User: The target is a bacterial DUF4303 domain-containing protein: MLENIDLVKLIRDSAQNSFSELRKSNPTDEFCAFGLYSDEGAMTVCPSANTKEYLKEKCEKDPDDPLYYKWSPAEWKYEFSGHEWFNDVQQVIEQFHKSPHTDEQFTHFQGYLYDSCILALEQLRSDGFFQKCIVVFSVTDYLDDEKEISWIYRLNDPKEASEFENWVKDQED

The starting design is a 74-residue minibinder: MKLEELAEILLNDWPNLSRDELYDLFAEYLEDDGSYRDFYYVFRELIKKGDITHEDSMRMFAIFFKAKNRLKRR

The predicted pose of the binder on its target:
Amino acid sequence: MLENIDLVKLIRDSAQNSFSELRKSNPTDEFCAFGLYSDEGAMTVCPSANTKEYLKEKCEKDPDDPLYYKWSPAEWKYEFSGHEWFNDVQQVIEQFHKSPHTDEQFTHFQGYLYDSCILALEQLRSDGFFQKCIVVFSVTDYLDDEKEISWIYRLNDPKEASEFENWVKDQED
Amino acid sequence: MKLEELAEILLNDWPNLSRDELYDLFAEYLEDDGSYRDFYYVFRELIKKGDITHEDSMRMFAIFFKAKNRLKRR
């Protein structure tokens, strides 16, 4: 772990700047979602955002799984938009991976990164920053569905979060 | 496409690949039972060489993530 770095603050500032700039640059869009996505290798943290109109278009064009489009940041209109604000976060991530580390140290860093993303998003949510948007943190191939569900409950009203939970559980047999 | 072929293309040629070309490469790799774990180790070699910027790192993973999510639905 890198000494003297407040990763929660870095992620929070990055997310705040990216979404603020995006909303200012696109004032006619009706934003409905913001999110961060990472991966099970903990190699990046990337921003994404969606609009009501884009979500509607995607669901109409491919109506078989509308919750996929609602809850998958990589499919959103502004996936990867504002990523430049995350360069400082990326530097922290890459410094960890460049350094020698054990599997236990990797698992600890992975948890630290994901928890920092959630804490940053919670802080922005409590400030009213996201307004009525859903907020998503997603990890590619994360095999702990209960942890992902718990993240969504921390970031969203129970009504929205239960939709995600039911969707995830319906994909399990 | 197998990991060895993907690794050779990325390590030698990645700066010349467009977003769409990277997507197609990653999709082809993933469709041939390629794993994210093996891709991760190839990507670490790119980082160690110091030839890739933070922005390019994020972009490459964002494209890989997108391809993986789409194939997961099939």
């Amino acid at each position: 772990m890198l000494e003297n770095i407040d990763l929660v603050k870095l992620i929070r500032d990055s997310a705040q700047n990216s979404f603020s700039e995006l909303r200012k640059s696109n004032p006619t869009d009706e934003f409905c979602a913001f999110g961060l996505y990472s991966d099970e290798g903990a190699m990046t943290v990337c921003p994404s955002a969606n609009t009501k109109e884009y979500l509607k278009e995607k669901c109409e064009k491919d109506p078989d799984d509308p919750l996929y489009y609602k809850w998958s940041p990589a499919e959103w209109k502004y996936e990867f938009s504002g990523h430049e604000w995350f360069n400082d976060v990326q530097q922290v991530i890459e410094q960890f991976h460049k350094s020698p580390h054990t599997d236990e140290q990797f698992t600890h860093f992975q948890g630290y990164l994901y928890d920092s993303c959630i804490l940053a998003l919670e802080q922005l949510r409590s400030d009213g920053f996201f307004q009525k948007c859903i907020v998503v943190f997603s990890v590619t191939d994360y095999l702990d569905d209960e942890k992902e569900i718990s993240w969504i409950y921390r970031l969203n009203d129970p009504k929205e979060a239960s939709e995600f939970e039911n969707w995830v559980k319906d994909q399990e047999d | 496409m197998k990991l060895e072929e993907l690794a050779e293309i990325l390590l030698n040629d990645w700066p010349n690949l467009s977003r769409d070309e990277l997507y197609d490469l990653f999709a082809e790799y993933l469709e041939d039972d390629g794993s994210y774990r093996d891709f991760y180790y190839v990507f670490r070699e790119l980082i160690k060489k110091g030839d890739i910027t933070h922005e390019d790192s994020m972009r490459m993973f964002a494209i890989f993530f997108k391809a993986k999510n789409r194939l997961k639905r099939r």

Where does it sit?

Advisor: Mainly through its third and fourth helices, it covers target Y37, M43 and F80 and the helix bearing E94 and K98. Acidic target residues, including E40, E79 and D141, border the site. All structures and binding changes here are computed, not measured.

User: What does the binder variant Y36K/F65I/K68R do?

Advisor: Originally, Y36 touches target D39, E40 and G41, F65 meets target Y37 and T140, and K68 pairs with target D141. Predicted binding is greatly improved, and this becomes the working design. K36 forms salt bridges with target E40 and D141, I65 lies against target Y37, S38 and D39, and R68 keeps lysine's partners. Better charge matching may help, but no edit is isolated.

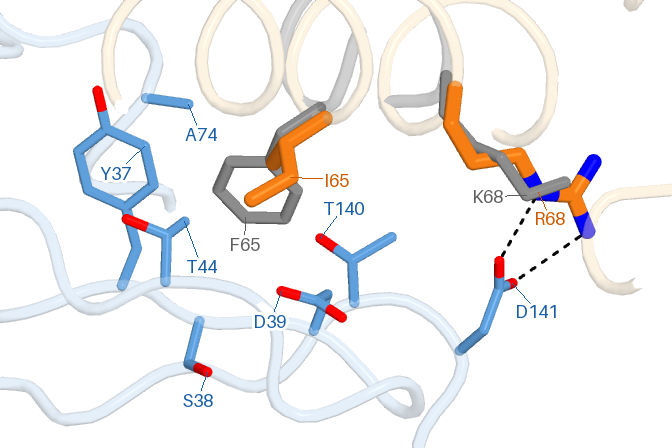
F65I/K68R near target Y37, S38, D39, T140 and D141, with old side chains gray, new ones orange and target residues blue. Each close-up shows one of several predicted models, with close polar atoms joined by dashes; the text follows the consensus of the predictions, so the two can differ.

User: What about H54N/E55P/K72Y?

Advisor: H54 hydrogen-bonds to target E94, E55 touches target H83, and K72 pairs with target D141. The variant ranks far worse. N54 bonds to the backbone of target N87 instead, P55 grazes target F80, and Y72 has no lasting partner. Lost polar contacts or a proline in the helix could be responsible.

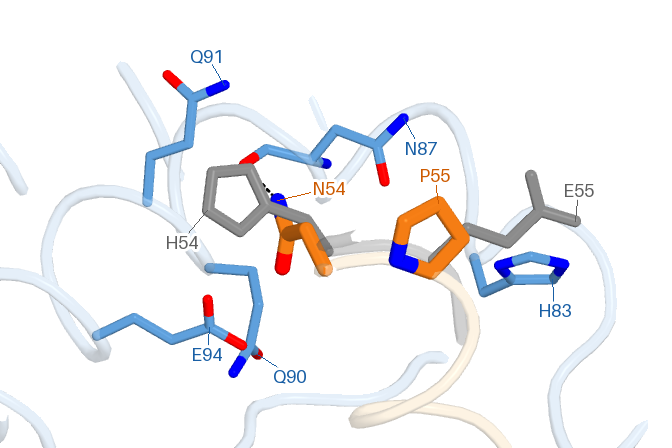
H54N/E55P beside target H83, N87, Q90, Q91 and E94.

User: And I47T?

Advisor: I47 rests against target E94 and K98. The edit is predicted to weaken binding sharply. Threonine only brushes E94, and binder R44 loses its hydrogen bond to target H97. The smaller, polar side chain probably cannot cover the hydrocarbon stretches of those charged residues.

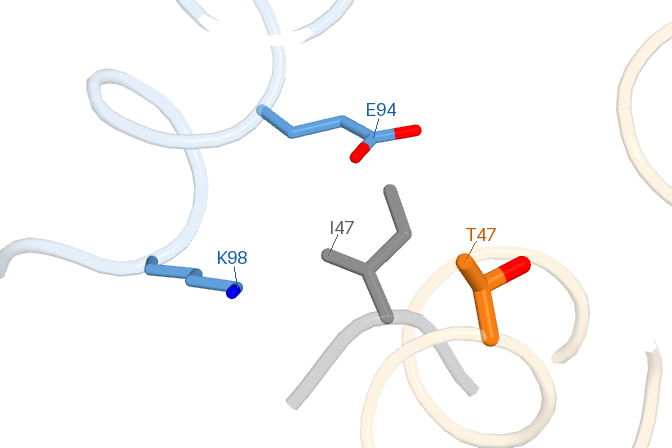
I47T opposite target E94 and K98.

User: How does N69L fare?

Advisor: N69 hydrogen-bonds to target T140. Predicted binding is essentially unchanged, so asparagine stays. Leucine meets target Y68 instead, perhaps trading a polar contact for a comparable nonpolar one.

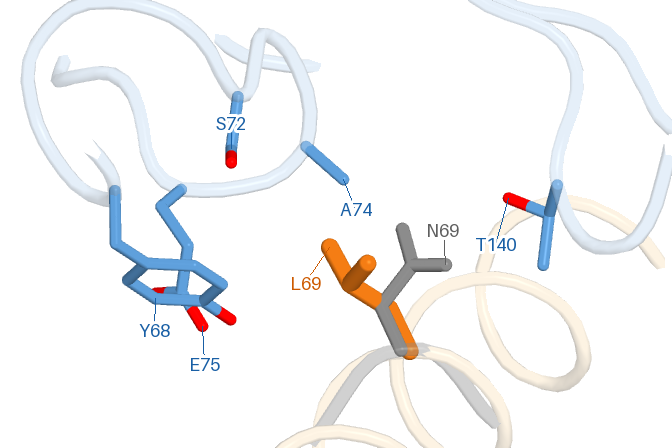
N69L near target Y68 and T140.

User: What happens with K36R?

Advisor: K36 bridges target E40 and D141. Predicted binding is improved, and R36 joins the working design. Both salt bridges remain, and binder R73 gains one with target D65. Arginine's longer reach and broader charged group may suit the neighboring carboxylates better.

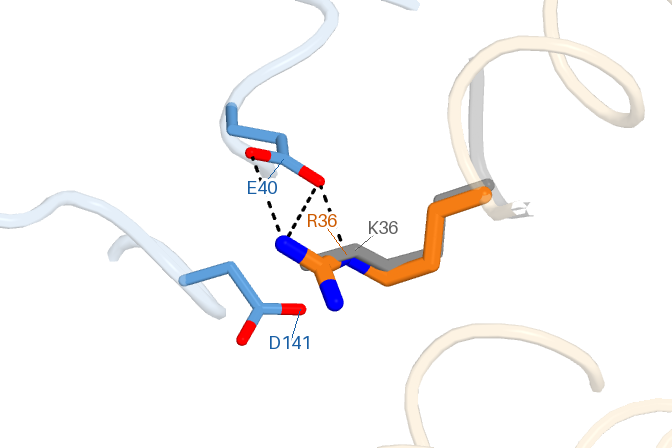
K36R with target E40 and D141.

User: And F43M?

Advisor: Binder F43 lies against the target's own M43. The variant ranks better and becomes the working design. The new methionine makes only glancing contact there, while binder R36 settles against target E40 and binder F61 leaves target D39. These contacts do not clearly explain the gain.

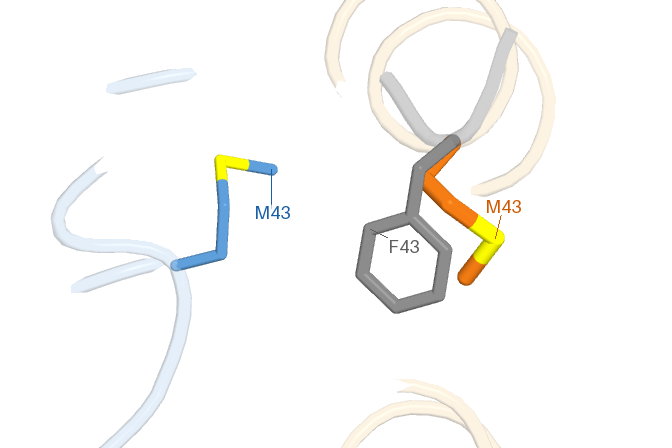
Binder F43M beside target M43.

User: What does N69L do on this background?

Advisor: N69 still bonds to target T140. The variant ranks about the same and is not kept. Leucine again turns to target Y68, suggesting the same even trade.

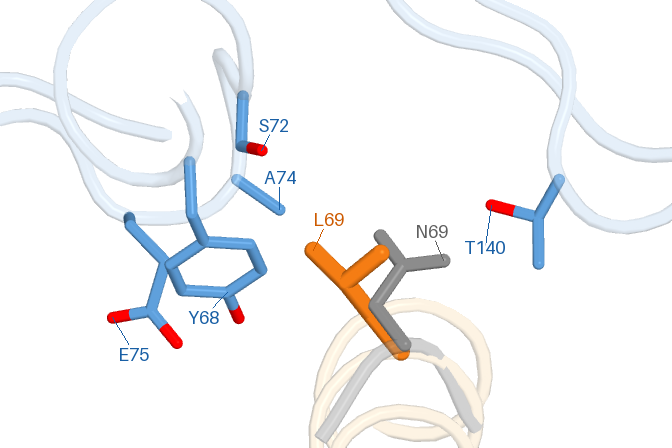
N69L among target Y68, A74, E75 and T140.

User: What about A7S?

Advisor: A7, in the binder's first helix, has no persistent target contact. Predicted binding is about the same, and alanine stays. Serine finds no partner either, which likely explains the indifference.

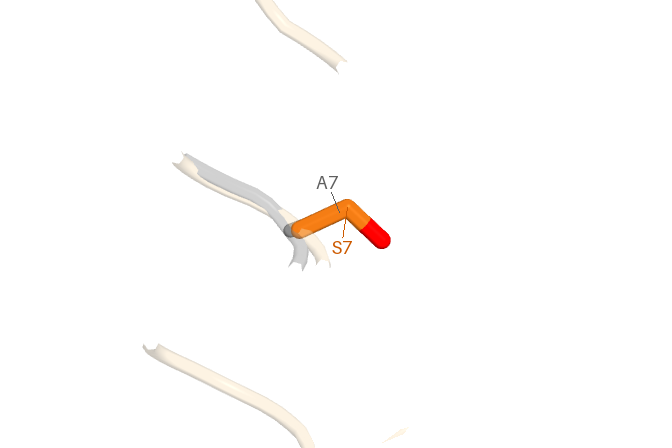
A7S, with no target residue close enough to draw.

User: How does R36Y/M60F/I65F fare?

Advisor: R36 pairs with target E40 and D141, M60 has no regular target partner, and I65 touches target Y37, S38 and D39. Predicted binding is greatly reduced. The binder cannot be placed reliably, so its new contacts are unknown. Restoring the starting aromatics at 36 and 65 may undo the earlier gains, though M60F could also contribute.

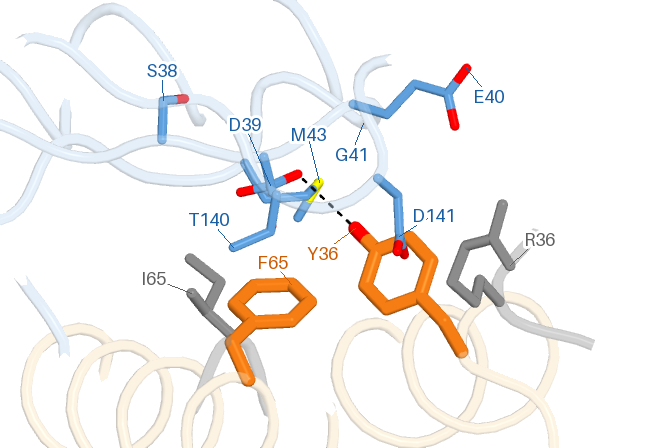
R36Y/I65F near target S38, D39, E40, T140 and D141.

User: And K66E?

Advisor: K66 forms a salt bridge with target E79. This variant ranks far worse. Its placement is uncertain, but reversing the charge plausibly turns attraction into repulsion on this acidic surface.

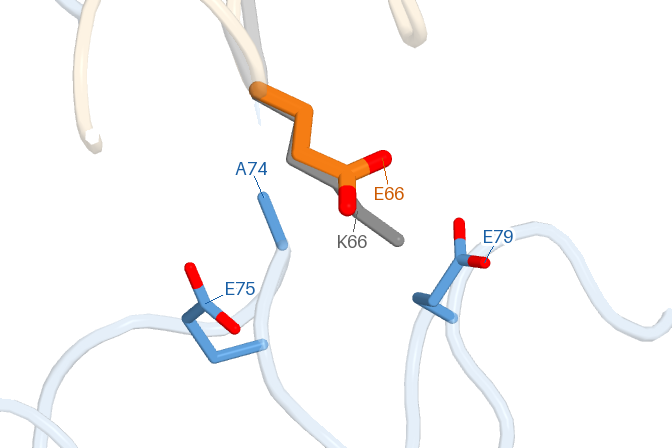
K66E, laid onto the earlier design's pose, near target A74, E75 and E79.

User: What does W14N do?

Advisor: W14, in the binder's first helix, makes no sustained contact with the target. The edit is predicted to weaken binding. Asparagine makes none either, yet contacts shift elsewhere: binder Y40 switches its hydrogen bond from target E40 to D39, and binder R44 loses its bond to target H97. Tryptophan may support the fold that positions the interface helices.

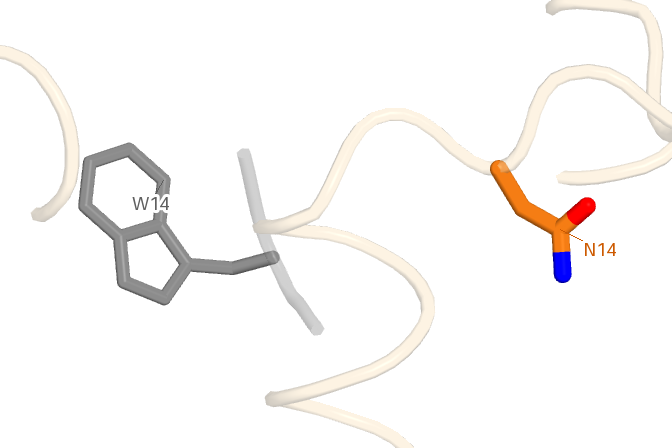
W14N, with the old binder laid onto the new pose and no target residue close enough to draw.

User: What about R59M/F61A/N69L?

Advisor: R59 touches target F80, F61 covers target M43 and T44, and N69 bonds to target T140. Predicted binding is roughly unchanged, and the working design stays. M59 retains target F80, A61 keeps only target T44, and L69 meets target Y68. Binder M43 now leans on target M43, possibly compensating for the missing ring, although gains and losses could be hiding one another.

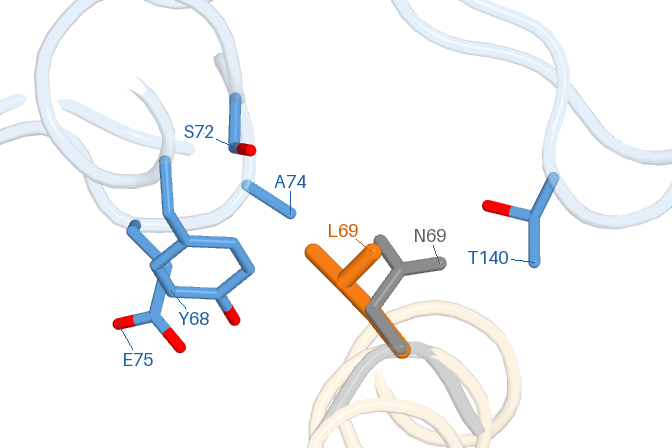
N69L from this variant, near target Y68 and T140.

User: And I65Y?

Advisor: I65 sits against target Y37, S38 and D39. Predicted binding is reduced. Tyrosine leaves D39, reaches target A74 and T140 and hydrogen-bonds to target S138, while binder R68 and N69 lose their hold on T140. The ring seems to gain contacts at its neighbors' expense.

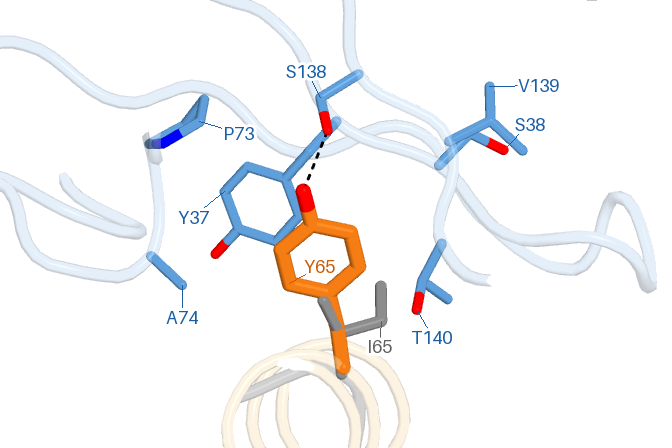
I65Y among target Y37, S38, A74, S138 and T140.

User: How does R70K fare?

Advisor: R70 pairs with target E75. The variant ranks level with the working design and is not kept. Lysine holds no steady partner, so that salt bridge appears dispensable.

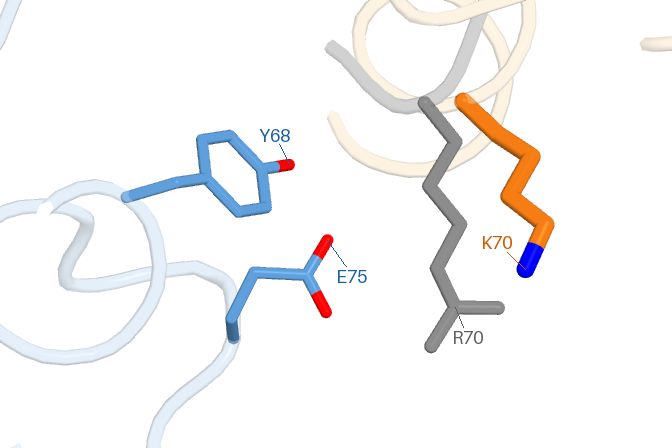
R70K near target Y68 and E75.

User: What happens with R73K?

Advisor: R73 bridges target D62 and D65, touches target Y68 and hydrogen-bonds to target Y69. Predicted binding hardly changes, and arginine stays. Lysine keeps only the Y68 contact, while binder N69 and R70 also engage that tyrosine. These may compensate, or polar contacts near the chain's end may simply add little.

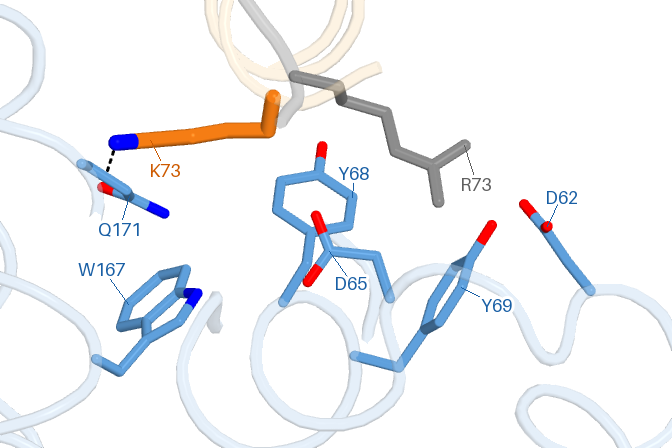
R73K beside target D62, D65, Y68 and Y69.

User: And I47Y?

Advisor: I47 contacts target E94 and K98. The variant ranks worse. Tyrosine additionally reaches target M43 and H97, but binder H54 no longer nestles against E94. Together with the threonine result, this suggests a spot suited to a medium-sized nonpolar side chain.

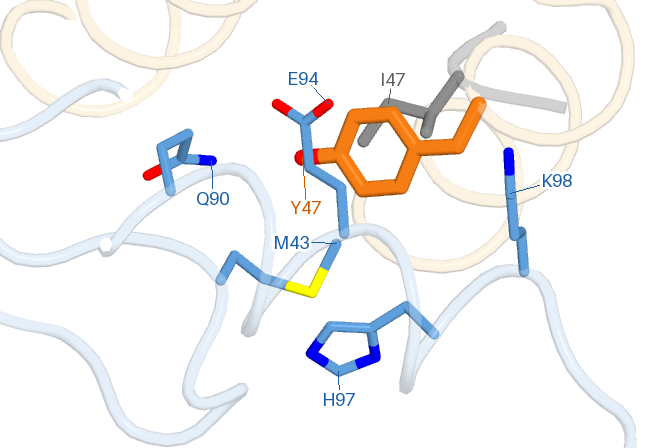
I47Y among target M43, E94, H97 and K98.

User: Which design ranks best overall?

Advisor: The working design with Y36R/F43M/F65I/K68R, which ranks far better than the start and has a confidently predicted interface: MKLEELAEILLNDWPNLSRDELYDLFAEYLEDDGSRRDFYYVMRELIKKGDITHEDSMRMFAIFIKARNRLKRR

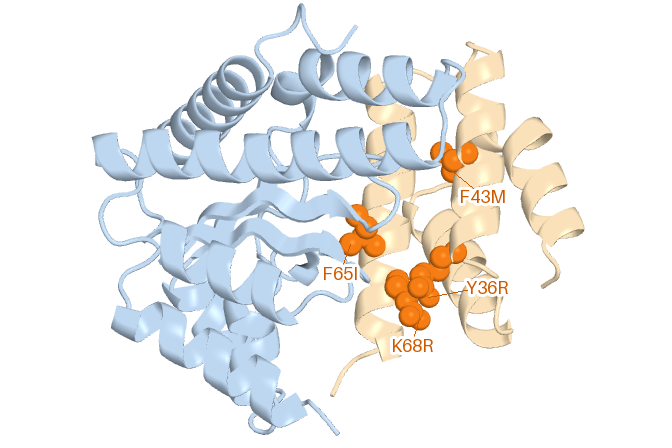
The whole final complex, with the target pale blue, the binder pale orange and side chains that differ from the start as orange spheres.

User: What does this target want from a binder?

Advisor: The predictions favor positive charge facing the site's acidic border. Arginine outranks lysine at binder position 36, between target E40 and D141, and lysine suits position 66, opposite target E79. Binder R68 and K72 also pair with D141, though neither is tested alone.

For packing, they favor moderate nonpolar side chains: isoleucine at 47 against target E94 and K98, isoleucine at 65 against target Y37 to D39, and methionine over phenylalanine at 43. They also favor keeping binder W14, despite its lack of target contacts, and, as a group, binder H54, E55 and K72. Binder positions 7, 69, 70 and 73 tolerate the edits tried, as do 59 and 61 in combination with N69L.

The predictions argue against negative charge at 66, threonine at 47, and tyrosine at 47 or 65, where touching more of the target comes with weaker predicted binding.